# Designing a minibinder for RimM

This site on RimM, a ribosome maturation factor from Caldimicrobium thiodismutans, mixes hydrophobic and aromatic side chains with acidic loops. A binder has to cover the nonpolar patches while giving nearby charges and backbone groups partners to replace the water they lose.

Target sequence: MTETDLIPLFKVLSTHGLKGDLRVALLTLNQDLLSHIQKLYLKNKEEVPLVIKSIQKGPGFNIFLLSLEEIDFERAKGLLNKILYLKPSDLPELKEEEFYYYQLEGLKIVDRKDKFWGEVSGVMPLGEYDLLLIKTPEGKEFYLPLVDEYVEEVNIKEKIILVKEIEDLVKSQR

Starting minibinder, 67 residues: MERREVEKEIYIFSANGLYILVIQLYEEEDEDITIEYYRVIIFRNGEIITDEIKYLKNSDPFKVRRR

All structures and binding effects described here were predicted by computation, and none was measured.

## 1. Y11F

This substitution in binder strand 2 was predicted to tighten binding, and the candidate became the working design. The starting binder could not be placed reliably on RimM, whereas this one could. Losing the hydroxyl made the ring less polar, but F11 only grazed target Q173, so its contacts did not explain the gain.

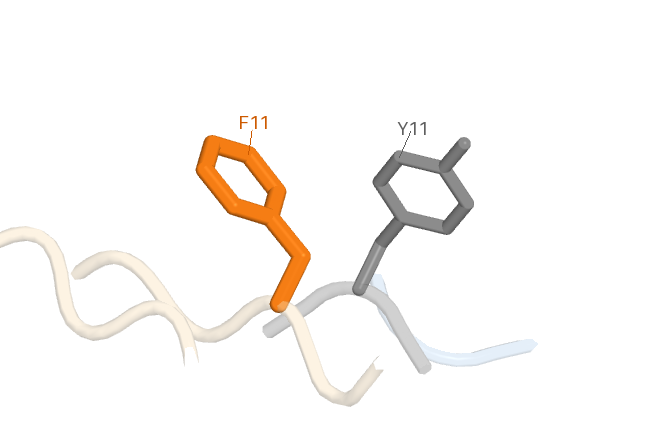
Y11F is shown with the old side chain gray and the new one orange, while target residues, blue in close-ups, are too distant to appear here. Here and below, any dashes link polar atoms that lie close in one sampled model; only those that persist from model to model count as bonds in the text.

## 2. L56Q, K57Q and K63R

Predicted affinity fell with these substitutions. In strand 5, Q56 stayed against target P125 and added a hydrogen bond to the V123 backbone, but Q57 lost the lysine's bond to the target L27 backbone. Binder K63 had formed a salt bridge with target D32 and rested against N30, L94 and Y100; R63 met target Y101 instead. The binder also shifted, so no single cause stood out.

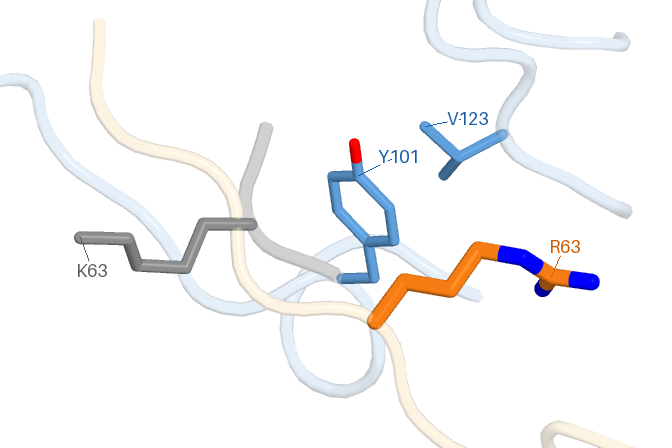
K63R is shown near target Y101 and V123, with the old binder overlaid on the new pose.

## 3. I12T, I42F and P61L

This candidate was predicted to bind more weakly. Binder I12 had lain against target L131, Y143 and P145, I42 against target Y129, and P61 against target I7 and L91. No dependable placement remained. A polar threonine on a nonpolar patch, or a loop deprived of proline's rigidity, may have contributed.

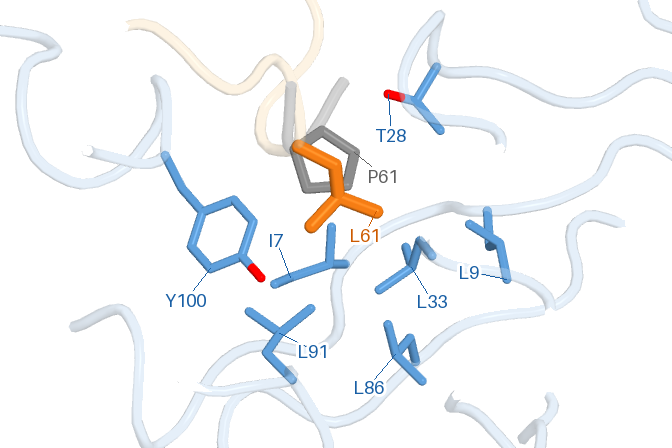
P61L is shown among target residues including I7, T28, L33 and L91.

## 4. K8Y, R66N and R67N

Together, these substitutions were expected to reduce affinity sharply, and the binder's position became uncertain. Binder K8 had hardly reached the target, but R66 had formed salt bridges with target E97 and D148, and R67 had engaged target E128, Y129 and L146. Short, neutral asparagines plausibly served these acidic loops poorly.

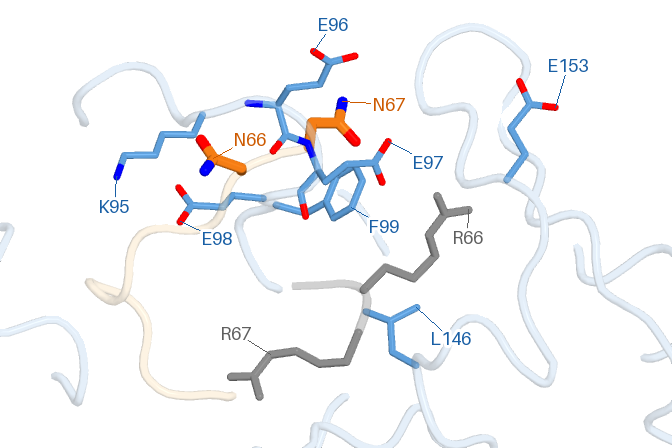
R66N and R67N are overlaid on the earlier pose near target E97, E98, F99 and L146.

## 5. N16S, R44Y and K63L

Much weaker binding was predicted for this candidate, which had no trustworthy pose. Binder N16 had hydrogen-bonded to target E149, while R44 had only brushed target Y129. Leucine could not reproduce the salt bridge from binder K63 to target D32, one possible reason for the decline.

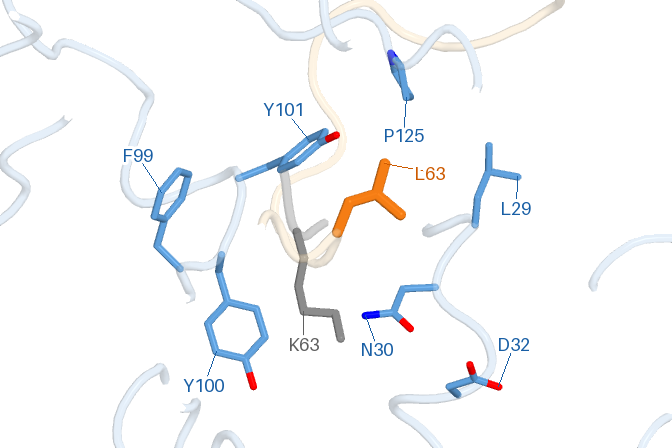
K63L is shown with nearby target residues including N30, D32 and Y100.

## 6. I10V, V64L and R67L

Predicted affinity dropped, and the complex could not be modelled with confidence. Binder I10 had touched target M124 and Y143. In the binder's tail, V64 and R67 had paired backbone to backbone with target F99 and L146, respectively. Leucine can make the same backbone bonds, so any harm there probably came through side-chain shape or lost charge.

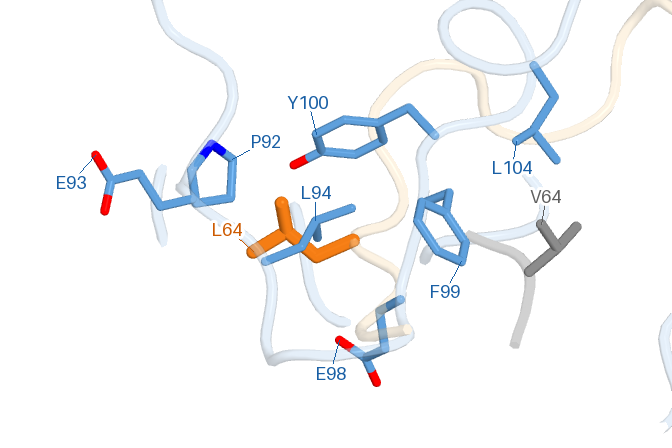
V64L is overlaid on the earlier pose near target L94, F99, Y100 and L104.

## 7. L18R, Q24F, D60N and P61G

The candidate was expected to bind more weakly, and no reliable arrangement emerged. Binder L18 had rested on target Y129, and Q24 had skimmed target M124. Binder D60 had hydrogen-bonded to target T28 and the L29 backbone. Neutralizing it while exchanging the neighboring proline for flexible glycine may have loosened the loop.

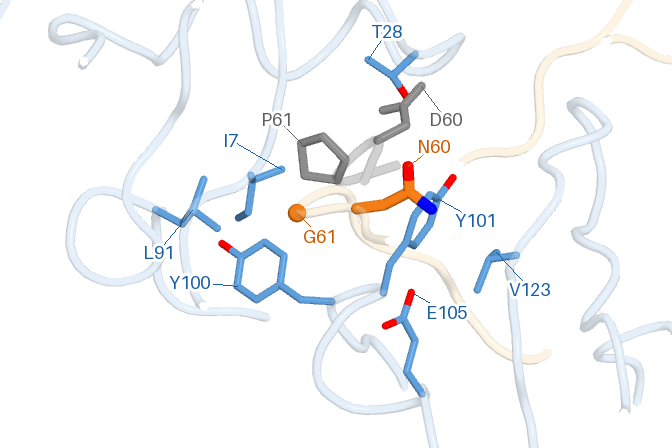
D60N and P61G are shown with target residues including I7, T28 and L91.

## 8. K57I, S59G and F62A

Predicted affinity rose, and these substitutions joined Y11F in the working design. I57 kept contact with target L27, a suitable nonpolar partner, despite losing the lysine's hydrogen bond. Where S59 had made only glancing contacts, the G59 backbone bonded to target E105. A62 preserved the backbone pairing with target Y101 while trading V123 and P125 for L29.

The binder shifted, bringing F11 and F13 onto target Y143 and drawing I10 away. Smaller loop residues may have allowed this, though none was tested alone.

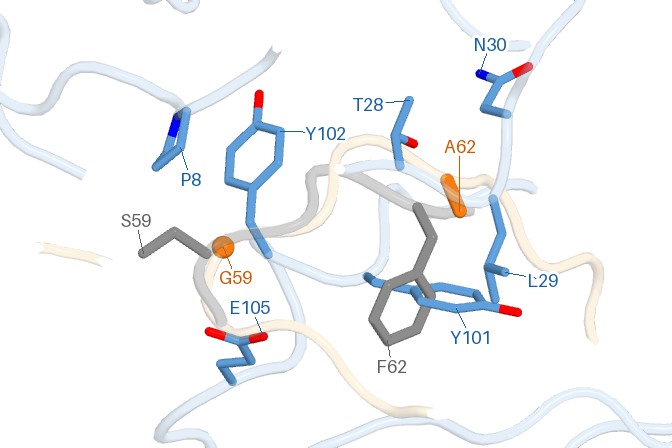
F62A and S59G are shown with target residues including L29, Y101 and E105.

## 9. E36S, A62P and R66Y

These substitutions were expected to reduce affinity. Proline has no backbone NH, and P62 lost the pairing with target Y101, lying against I7, T28 and L33 in a shifted pose. Y66 touched target E98 but gave up the arginine's salt bridge to target D148. Binder position 36 lost only a marginal contact, making the loop changes likelier causes.

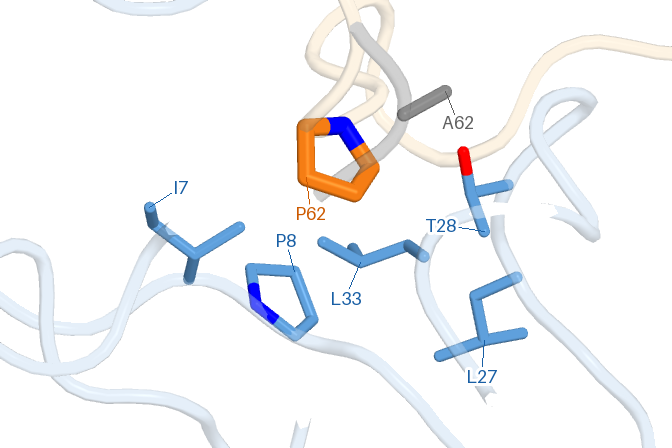
A62P is shown near target I7, T28 and L33, with the old binder overlaid on the new pose.

## 10. N16E

Predicted affinity was essentially unchanged, so the working design kept N16. Glutamate retained contact with target Y129 and reached V147, but placed its negative charge near target E149. Extra packing and repulsion may have cancelled.

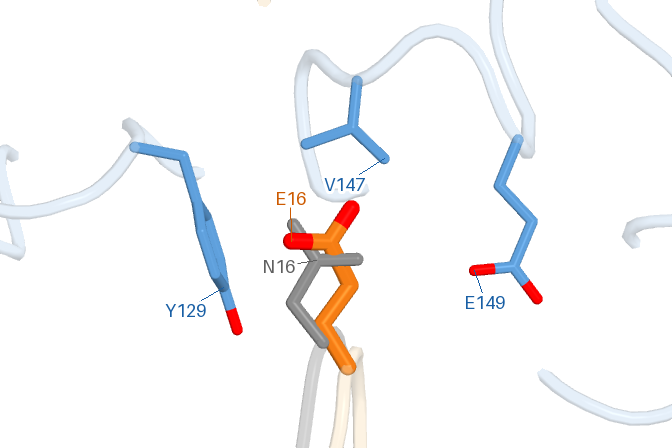
N16E is shown beside target Y129, V147 and E149.

## 11. F13M, I57L, P61T and R66W

Weaker binding was predicted for this combination. Binder F13 had covered target L131, Y143, L169 and Q173, whereas M13 found no lasting partner in the shifted pose. T61 made a backbone hydrogen bond to target T28 but lost proline's broad packing. L57 stayed on target L27, and W66 exchanged the salt bridge to target D148 for contact with F99, L146 and V154. The added packing apparently did not offset the losses.

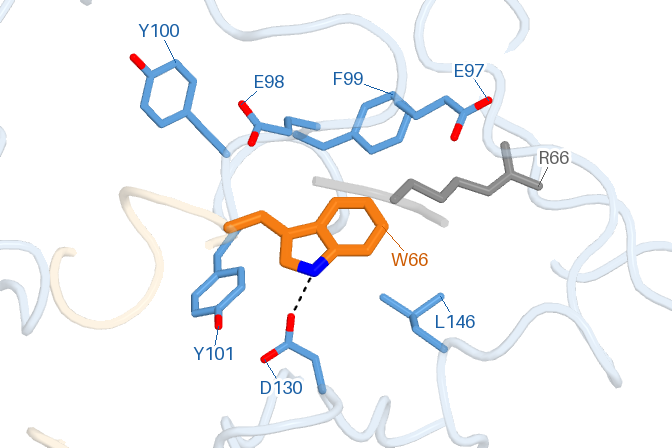
R66W is shown near target E97, F99 and L146, with the old binder overlaid on the new pose.

## 12. F11Y, N16G, I42T and R66K

This candidate was predicted to bind about as tightly as the working design and was not adopted. K66 kept the salt bridge to target D148 and added one to E97, suggesting that lysine could stand in for arginine. G16 and T42 made fainter contacts than their predecessors. Y11 lay against target Y143 and hydrogen-bonded to E141, so phenylalanine's earlier advantage may have depended on context.

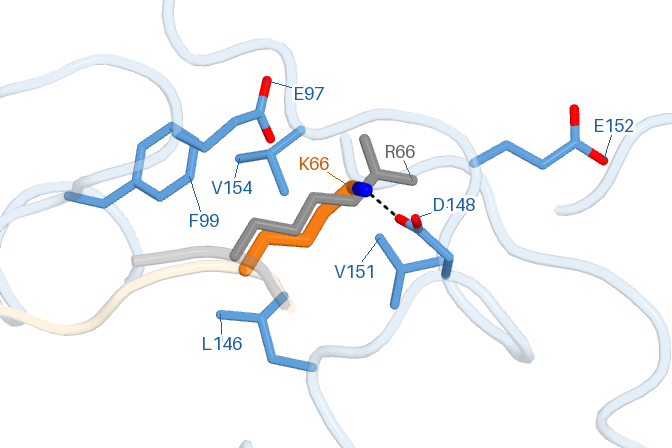
R66K is shown with target residues including E97, L146, D148 and V151.

## 13. F11L, V40F and I42Y

Predicted affinity declined. L11 lost the ring's contacts with target E141 and Y143 and only brushed Q173. F40 added target L126 to its contact with M124, and Y42 remained on L126. Binder F13 also left target Y143, and Q24 lost its bond to target E141, suggesting a poorer fit along that target strand.

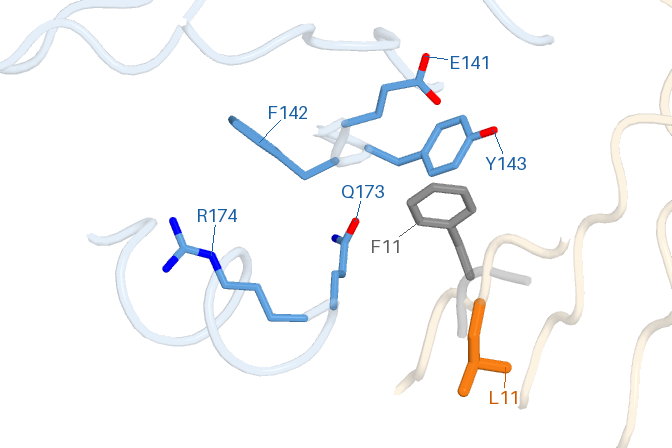
F11L is shown near target E141, F142, Y143 and Q173.

## 14. V22F, I42Y and Y55H

The candidate was predicted to bind less tightly. Binder position 22 moved from target Y143 to M124, L126 and L131, while Y42 added a bond to the target L126 backbone. H55 kept target L29 but lost F61 and N62. Binder F13 and Q24 again lost their respective contacts with target Y143 and E141. I42Y was shared with the previous candidate, but its own effect was never isolated.

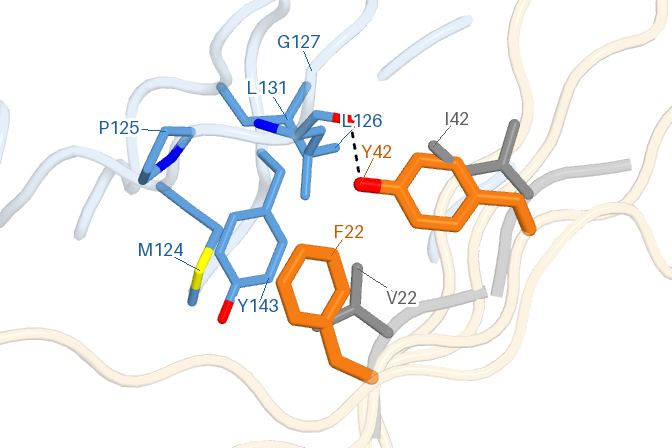
V22F and I42Y are shown with target residues including M124, L126, L131 and Y143.

## 15. I33F, E36R, K54E and L56S

These substitutions were expected to enhance affinity greatly, and all were kept. F33 retained target L27 and I83 and exchanged P8 for K11. Whereas E36 had scarcely met target L133, R36 lay along target M124 and hydrogen-bonded to the S121 backbone, a role suited to arginine's long chain and donor-rich tip.

E54 lost the lysine's contact with target M124 and its bond to the P125 backbone, and S56 kept target M124 but lost V123. Elsewhere, binder F11 gained target F142 and the I12 backbone bonded to target S172. The improvement could be credited only to the group.

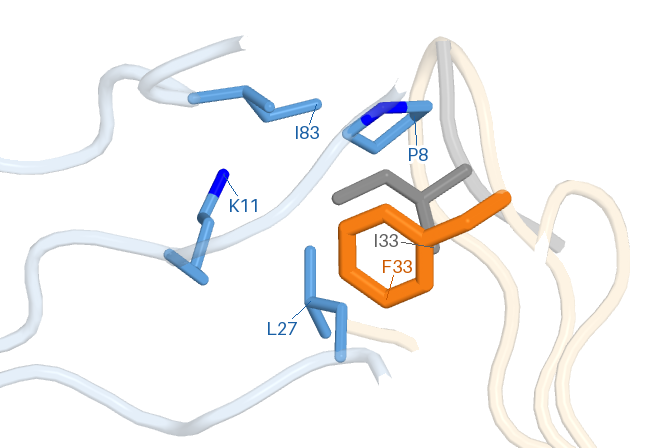
I33F is shown beside target P8, K11, L27 and I83.

## The final design

Candidate 15 was the best overall and was predicted to bind far more tightly than the start, with a confidently modelled interface. It carried Y11F, I33F, E36R, K54E, L56S, K57I, S59G and F62A.

Final sequence: MERREVEKEIFIFSANGLYILVIQLYEEEDEDFTIRYYRVIIFRNGEIITDEIEYSINGDPAKVRRR

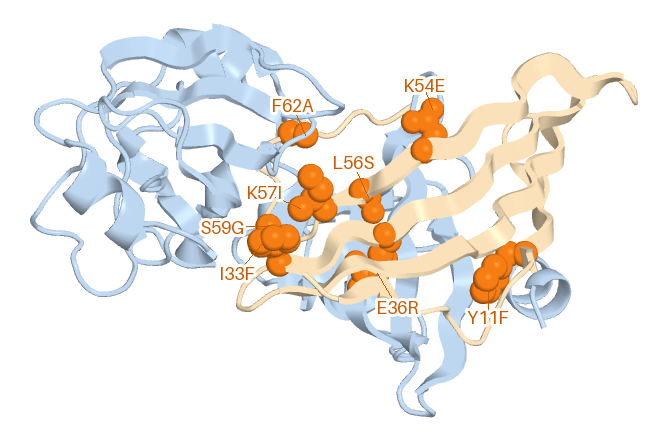
The final complex is shown with the target pale blue, the binder pale orange and side chains that differ from the start as orange spheres.

## What RimM wants from a binder

Most substitutions came in groups, so preferences at individual positions remain inferences. On the binder's strands, the predictions favored aromatic rings at 11 and 13 around target Y143, with Q24 bonding to target E141 and Y143. They also favored nonpolar side chains at 33 and 57 against target L27, and a long hydrogen-bond donor at 36 near target S121 and M124.

In the binder's tail, they favored D60 beside target T28, proline at 61 against target I7, L33 and L91, and a small residue at 62 able to pair with the target Y101 backbone. Binder V64 and R67 supplied further backbone pairing, and position 66 suited a positive charge facing target D148.

The predictions disfavored combinations that removed the tail's positive charges, replaced P61, put proline at 62, took the rings from 11 or 13, or added bulky aromatics at 22, 40 and 42.